The target is a PAAR domain-containing protein from the Rhizobium/Agrobacterium group.

Target sequence: MPQPVSLKGHQHKCPVHDHEGGPITATQQSFVTVNGVAIATVGDVCVCTGIPTDDQIAEGSTLAFVEGKKIARLNDKCAHGGEIVEGITWIKFD

Starting minibinder sequence: DRELKKEIKRKALEFAQSKREFSEEELEEVKKIAEELLPILARESSKKAEAFRETMENLSEEAKNMSLSEAVRIFAAVILAFLGNKN

Co-folded model of the target and the binder:
């Protein structure tokens, strides 16, 4: 099922106690953008804001890539076991 | 097809990275680039080509609600996303 593409600054939630989720803060590429904001990919950093620590995007599109990395989407899994909770509803990838 | 994909990528990057205003001419140009990409994707994977076609159709409908410049850049971003290689 296609899911909205996620961008730098979009939020993830984290199920680990005291981590509290937070935004995608560092993207591996900055040239493919939506309104000047970089598209996120697997391996990008999303921080937890409670106990400050880095999470990483672990899942992405099976069909769409930037620089050989899967494009990240709403509901894609993060390494700590949570998921991305924001996306651009008018741009969706499988 | 490697040389065709390189040229398509070059054109799409120009649109995706540009801050200038675009007109209907650029919108038609980026749609033409998508049409050039479709048969290349079909030769690689019919599933990927179908996903691209569906994505472009959905985006074309949503483009009616956006500025020309925004539409051009988003079309270009989608082209680049489907040009990317899995490693």
């Amino acid at each position: 099922m296609p899911q909205p593409v996620s961008l730098k600054g979009h939020q993830h939630k984290c199920p680990v106690h005291d981590h509290e989720g937070g935004p995608i803060t560092a993207t591996q590429q900055s040239f493919v953008t939506v309104n000047g904001v970089a598209i996120a990919t697997v391996g990008d950093v999303c921080v937890c804001t409670g106990i400050p620590t880095d999470d990483q995007i672990a899942e992405g599109s099976t069909l769409a890539f930037v620089e050989g990395k899967k494009i990240a989407r709403l509901n894609d899994k993060c390494a700590h076991g949570g998921e991305i909770v924001e996306g651009i509803t008018w741009i969706k990838f499988d | 097809d490697r040389e065709l994909k390189k040229e398509i990528k070059r054109k799409a990057l120009e649109f995706a990275q540009s801050k200038r205003e675009f007109s209907e001419e650029e919108l038609e140009e980026v749609k033409k680039i998508a049409e050039e990409l479709l048969p290349i994707l079909a030769r690689e994977s019919s599933k990927k080509a179908e996903a691209f076609r569906e994505t472009m159709e959905n985006l074309s409908e949503e483009a009616k609600n956006m500025s020309l410049s925004e539409a051009v850049r988003i079309f270009a971003a989608v082209i680049l996303a489907f040009l990317g290689n899995k490693n």

All structures and binding outcomes described here were predicted by computer, and none was measured in an assay.

With the binder mutations Leu59Met and Asn87Gly, the target was predicted to be held about as tightly as by the starting design, which had no reliable pose. Met59, in helix 3, grazed the target's Trp90 and Ile91, while Gly87, at the binder's tip, formed a backbone hydrogen bond with the target's Gly68. These contacts apparently added little, and neither mutation was kept.

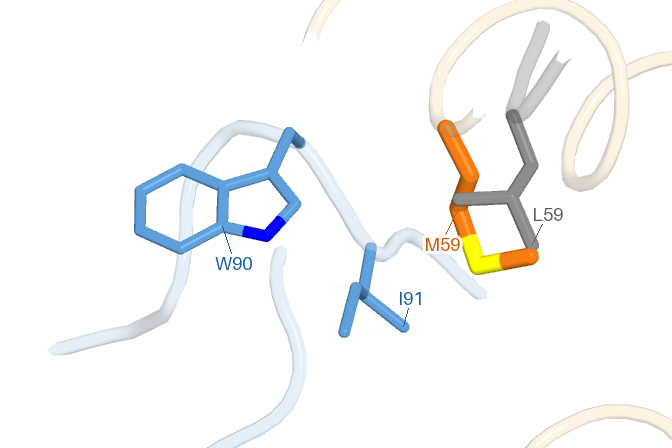
Leu59Met near the target's Trp90 and Ile91, with the old side chain gray, the new one orange and target residues blue. The close-ups each come from a single predicted structure, whose polar contacts are dashed; some don't hold up in repeat predictions, and the text doesn't count them.

The predicted consequence of Ala81Leu and Asn87Val was weaker binding. Both added hydrophobic bulk, in helix 4 and the terminal loop respectively, but the binder still lacked a dependable pose, so no contacts could explain the decline.

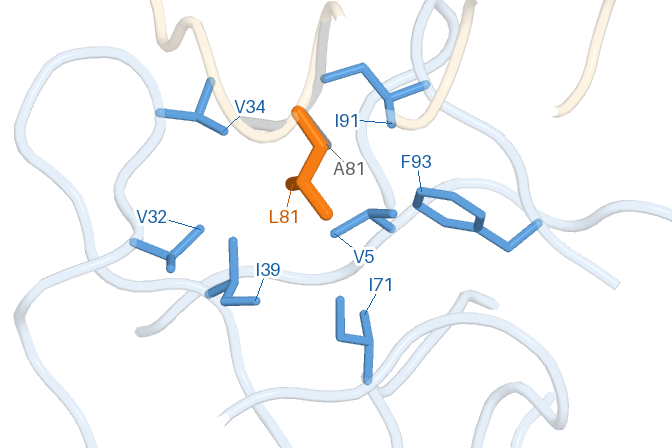
Ala81Leu near the target's Val32, Val34, Ile91 and Phe93, with the old binder laid onto the new pose.

The modelled interaction of the Gly84Tyr variant lost strength against the starting design. Neither version docked convincingly. Glycine permits backbone angles that other residues resist, so a tyrosine may have strained the loop after helix 4.

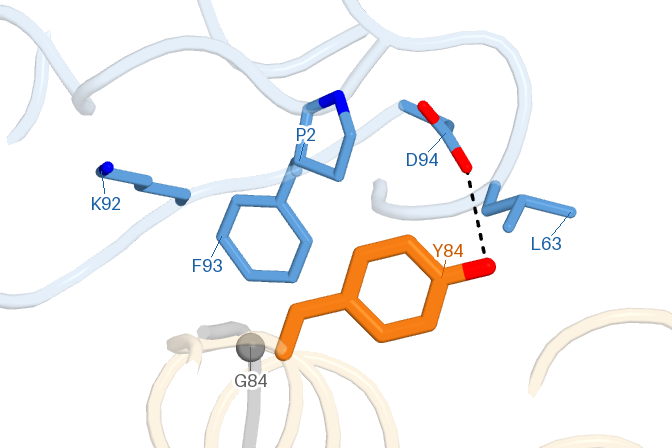
Gly84Tyr near the target's Leu63, Lys92, Phe93 and Asp94, with the old binder laid onto the new pose.

The candidate with Ala81Gln and Lys86Asp was predicted to engage the target less strongly than the starting design did. It placed a longer, polar side chain in helix 4 and reversed a charge in the terminal loop. The pose stayed uncertain, leaving the cause unknown.

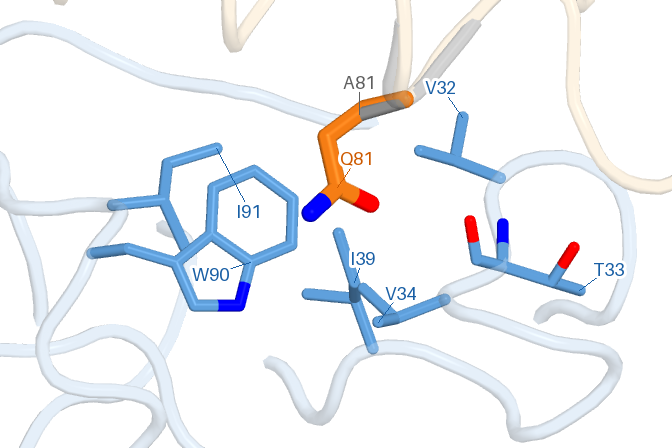
Ala81Gln near the target's Val32, Thr33, Val34 and Ile91, with the old binder laid onto the new pose.

When the binder carried Ile74Val and Asn85Leu, its computed affinity fell. Valine trimmed a side chain in helix 4, and leucine replaced a polar loop residue. Again there were no trustworthy contacts to interpret, and the starting design remained the best design so far.

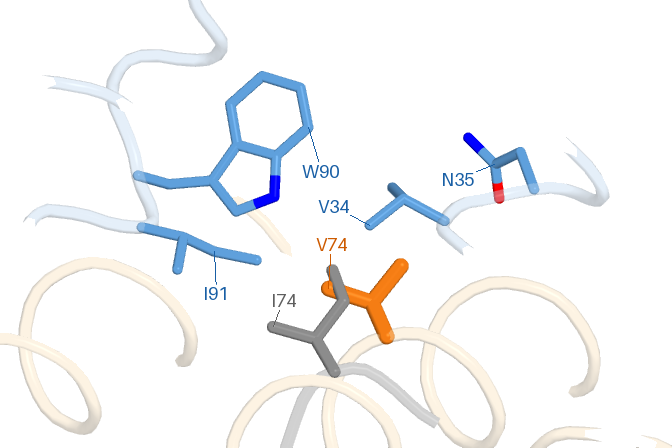
Ile74Val near the target's Val34, Asn35, Trp90 and Ile91.

With Ala51Gln and Leu80Ile, the target was predicted to be held more tightly. The binder now settled into a defined pose. Gln51, in helix 3, lay against the target's Phe93 and Asp94 and hydrogen-bonded to the Asp94 backbone, which alanine's methyl group cannot do. Ile80, in helix 4, made a hydrophobic contact with the target's Val32. Either mutation could have driven the gain, and both were carried forward.

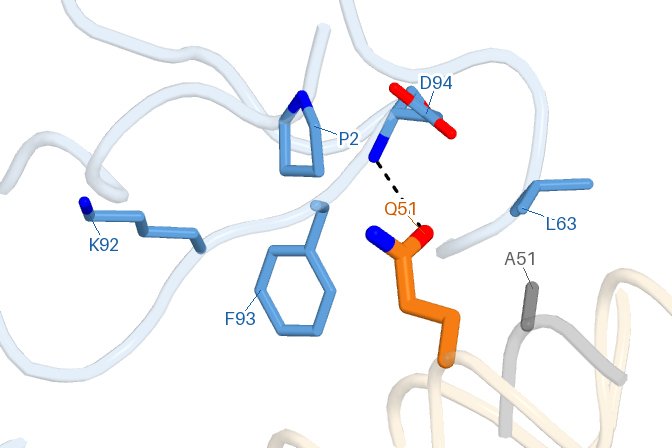
Ala51Gln near the target's Leu63, Lys92, Phe93 and Asp94.

Gln51Arg and Glu62Gln together weakened predicted binding. In the best design so far, Gln51 had gripped the end of the target chain, and Glu62, also in helix 3, had rested on the target's Trp90. The candidate no longer had a clear pose. Arginine might seem a natural partner for Asp94, but it may have fitted less well than glutamine, or removing the charge at position 62 may have been responsible.

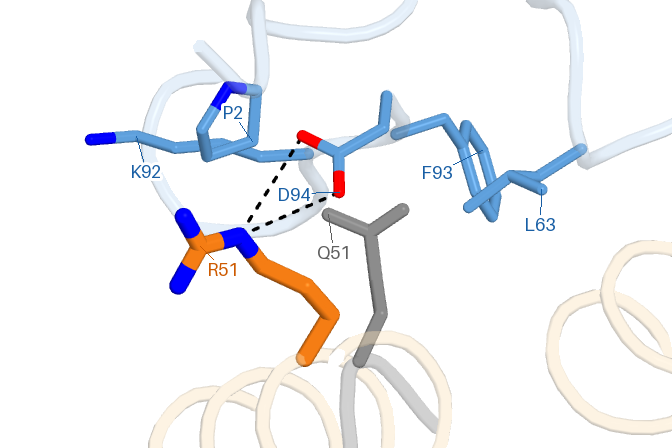
Gln51Arg near the target's Leu63, Lys92, Phe93 and Asp94.

The Asn87Arg variant roughly kept the predicted strength of the best design so far. Asn87 had made no lasting contact in that design, and arginine only brushed the target's Gly68. With little apparently lost or gained, the asparagine stayed.

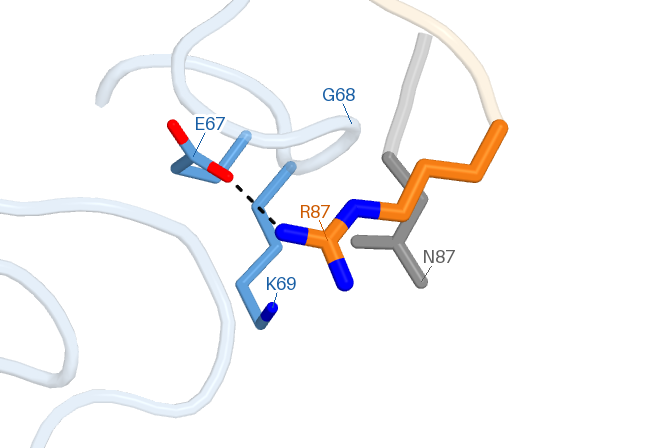
Asn87Arg near the target's Glu67, Gly68 and Lys69.

The Gly84Ile variant engaged the target far less strongly, according to the prediction. Gly84 had just reached the target's Phe65, and with isoleucine the pose became unreliable. Taken with the earlier tyrosine, this suggested that the loop needed glycine's small size or flexibility more than a hydrophobic partner for Phe65.

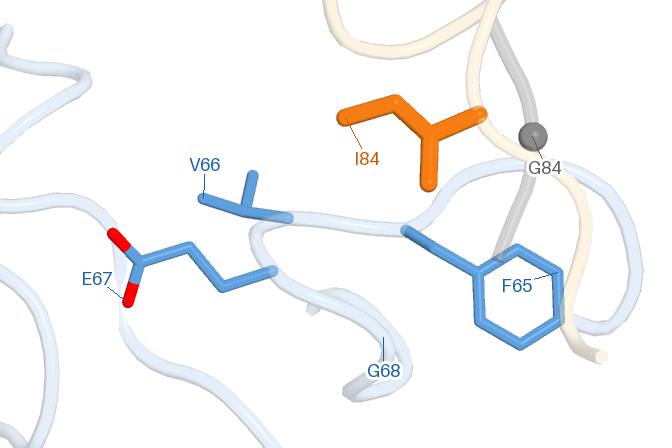
Gly84Ile near the target's Phe65, Val66, Glu67 and Gly68.

When the binder carried Val78Leu, its predicted affinity rose sharply. In helix 4, valine had lightly touched the target's Ile91, whereas the longer leucine grazed Phe93 as well. Elsewhere, the binder's Lys47 came to rest on the target's Asp94, and its Lys48 hydrogen-bonded to the target's Leu63 backbone. The binder's Ala81 lost contact with Phe93, and its Lys86 approached the target's like-charged Lys70.

The local change seemed too small to explain so large a gain. Leucine suits a helix better than valine and may have helped reseat the whole binder. This candidate became the best design so far.

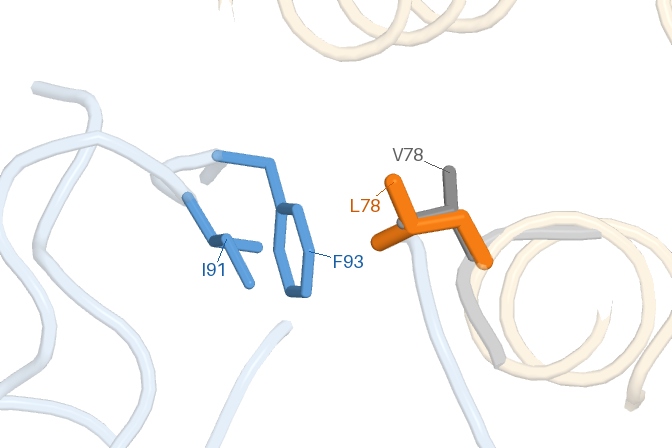
Val78Leu near the target's Ile91 and Phe93.

With Gln17Tyr and Leu78Tyr, the modelled hold on the target was far weaker. Gln17, in helix 1, had lain against the target's Phe31, and Leu78 had reached Ile91 and Phe93. The candidate had no credible pose. A rigid ring with a polar hydroxyl may have been too much for the hydrophobic space at position 78, although Tyr17 could equally have been the cause.

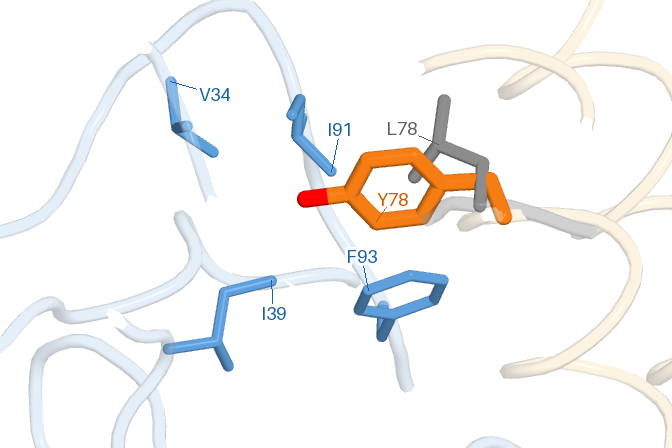
Leu78Tyr near the target's Val34, Ile39, Ile91 and Phe93.

The computed consequence of Glu62Arg was much weaker binding. Arginine still lay on the target's Trp90, as glutamate had, so the local contact did not explain the drop. Farther along helix 3, however, Lys47 lost the target's Asp94 and Gln51 lost its Phe93. The binder's Lys86 also left the target's Lys70. Reversing the charge may have shifted the helix, a reading compatible with the earlier decline of the candidate containing neutral Gln62.

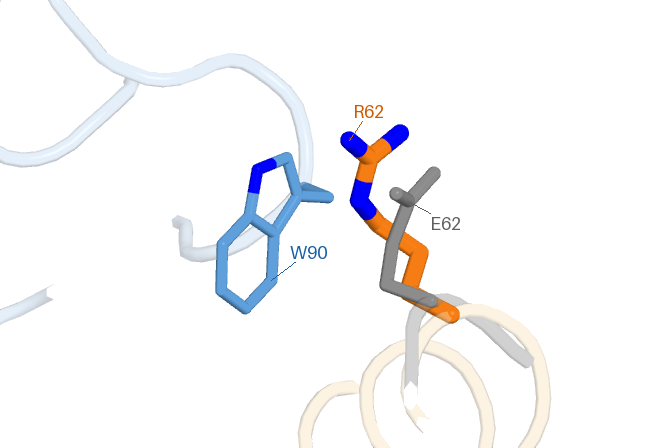
Glu62Arg beside the target's Trp90.

The predicted interaction of the variant with Leu13Thr and Lys86Leu lost a great deal of strength. In helix 1, Leu13 had covered the target's Phe31, but the shorter threonine kept no stable contact. Lys86 had lain along the target's Phe65 and Lys70, and leucine held neither. The binder's Asn87 also lost its hydrogen bonds to the target's Glu67 and Gly68. Relieving the repulsion between lysines evidently did not offset these losses, though the cost could not be divided between the mutations.

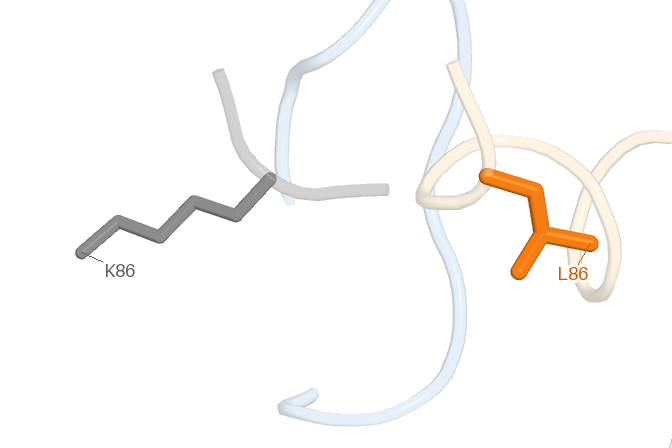
Lys86Leu with the old binder laid onto the new pose, where no target residue is close enough to be drawn.

The Ile74Thr variant was predicted to engage the target more strongly than the best design so far did. Isoleucine had sat against the target's Val34 and Trp90. Threonine kept Val34, gave up Trp90 and hydrogen-bonded to the target's Asn35 backbone. Meanwhile, the binder's Asn58 gained packing and a hydrogen bond with Trp90, and its Met66 met Asn35. These changes apparently outweighed lost packing of the binder's Lys47 on Asp94 and its Gln51 on Leu63 and Asp94.

Threonine resembles valine in shape but carries a hydroxyl, which probably suited a site offering both a hydrophobic side chain and exposed backbone. The earlier Val74 was no clean comparison, since it came with another mutation. Ile74Thr was carried forward.

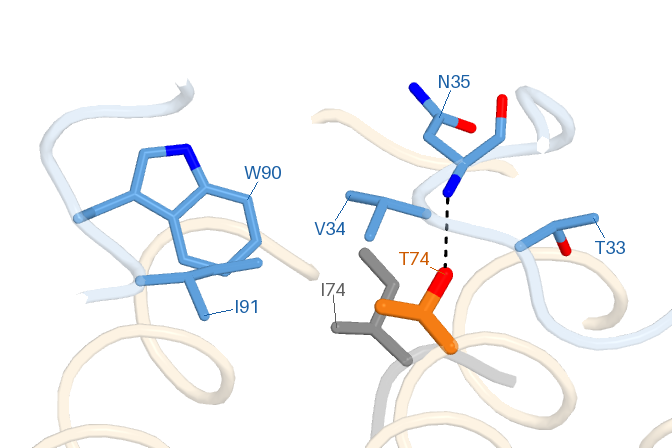
Ile74Thr near the target's Thr33, Val34, Asn35, Trp90 and Ile91.

When the binder carried Glu70Ala, its computed affinity held about steady. Alanine preserved the contact between helix 4 and the target's Asn35 but lost glutamate's hydrogen bond to the Gly36 backbone. That bond seemed to be worth little, perhaps because water could replace it. The mutation was not adopted.

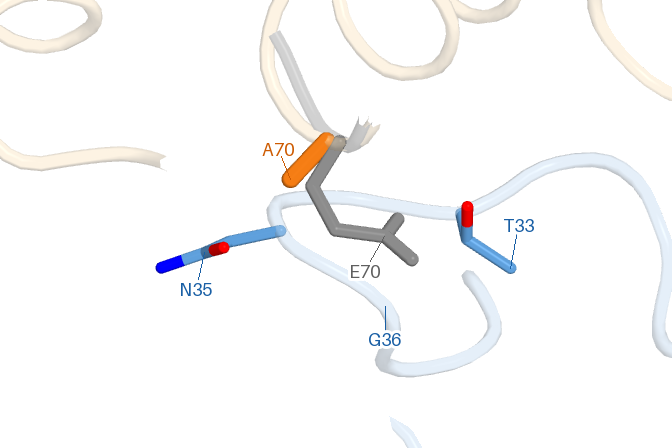
Glu70Ala near the target's Thr33, Asn35 and Gly36.

With Asn58Lys and Lys86Tyr, the target was predicted to be held more weakly. Lys58, in helix 3, still touched the target's Trp90 but lacked asparagine's hydrogen bond to its backbone. Tyr86 did not maintain lysine's contacts with the target's Phe65 and Lys70. Either loss could have accounted for the decline.

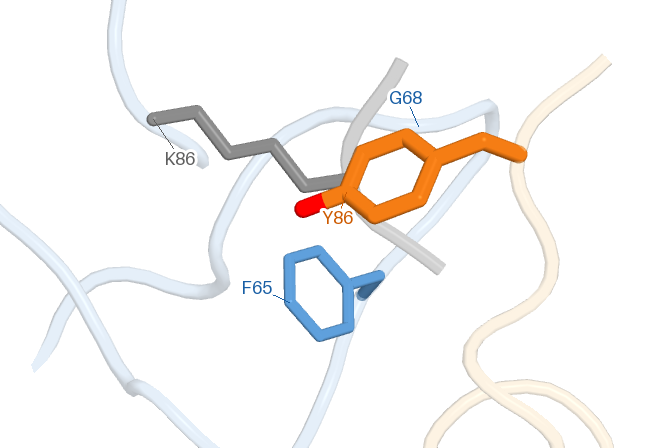
Lys86Tyr near the target's Phe65 and Gly68, with the old binder laid onto the new pose.

Asn85Trp and Asn87Tyr greatly weakened predicted binding. Asn85 had skimmed the target's Phe65 and Gly68, whereas tryptophan skimmed only Phe65. Asn87, unlike when arginine was tried, had been hydrogen-bonded to the target's backbone at Glu67 and Gly68, and tyrosine made no persistent contact. The binder's Thr55 gained the target's Ile91, but its Gln51 lost Phe93. The rings may jointly have been too bulky for this loop to lie against the target.

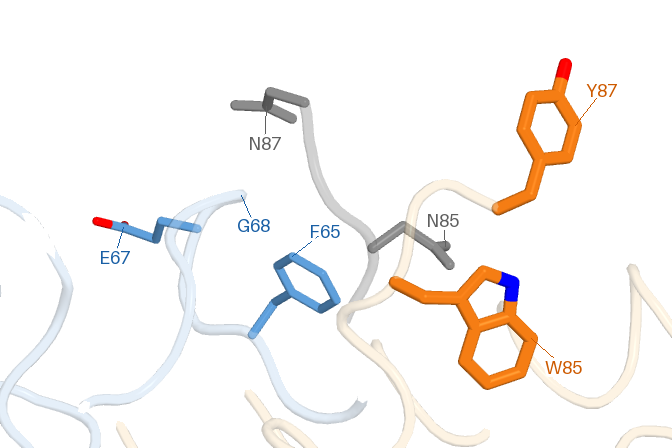
Asn85Trp and Asn87Tyr near the target's Phe65, Glu67 and Gly68.

The modelled interaction of the Leu13Met variant was about as strong as that of the best design so far. Methionine covered the target's Phe31 as leucine had, suggesting that either sizeable hydrophobic side chain would serve. Leucine was retained.

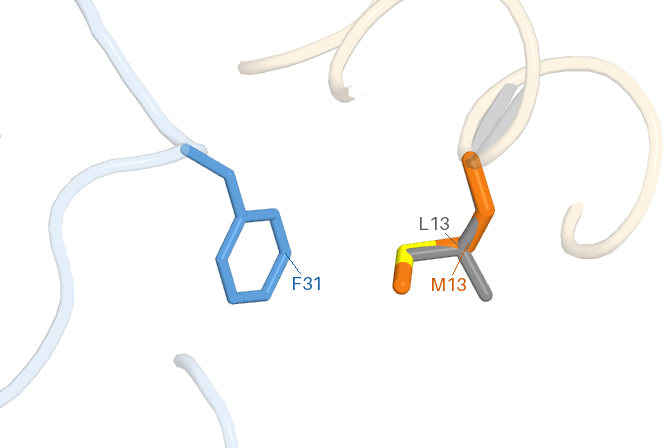
Leu13Met beside the target's Phe31.

The best design overall combined Ala51Gln, Ile74Thr, Val78Leu and Leu80Ile. It had a confidently modelled interface and was predicted to bind far more strongly than the starting design.

Final sequence: DRELKKEIKRKALEFAQSKREFSEEELEEVKKIAEELLPILARESSKKAEQFRETMENLSEEAKNMSLSEAVRTFAALIIAFLGNKN

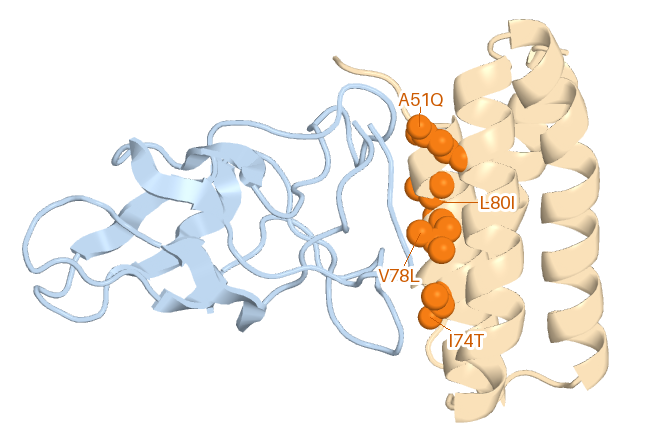
The whole final complex, with the target pale blue, the binder pale orange and side chains that differ from the start as orange spheres.

Against this target, the predictions favored hydrophobic coverage of its loops, bordered by hydrogen bonds to exposed backbone. In the binder's helix 4, the clearest preferences were for the nonpolar Leu78 against the target's Ile91 and the small, hydroxyl-bearing Thr74 at Val34 and Asn35. The binder's Ala77 and Ile80 covered the target's Val32, and its Phe82 met Phe93. From helix 1, Gln17 and a leucine or methionine at position 13 covered the target's Phe31.

In helix 3, the favored design used neutral amides to reach target backbone, with Gln51 at Asp94 and Asn58 at Trp90, although neither was tested alone. The binder's Lys47 formed a salt bridge with Asp94, and its Leu59 and Glu62, along with the nearby Met66, surrounded Trp90. The terminal loop did best with a flexible Gly84, a long Lys86 along the target's Phe65, and a compact, polar Asn87 at Glu67 and Gly68. The binder's Glu70 side chain appeared dispensable.

The predictions argued most directly against bulk at binder position 84 and arginine at position 62. Paired mutations also cautioned, less conclusively, against tyrosine at 17 or 78, threonine at 13, larger residues at 81, replacing Lys86, and aromatic rings at 85 and 87.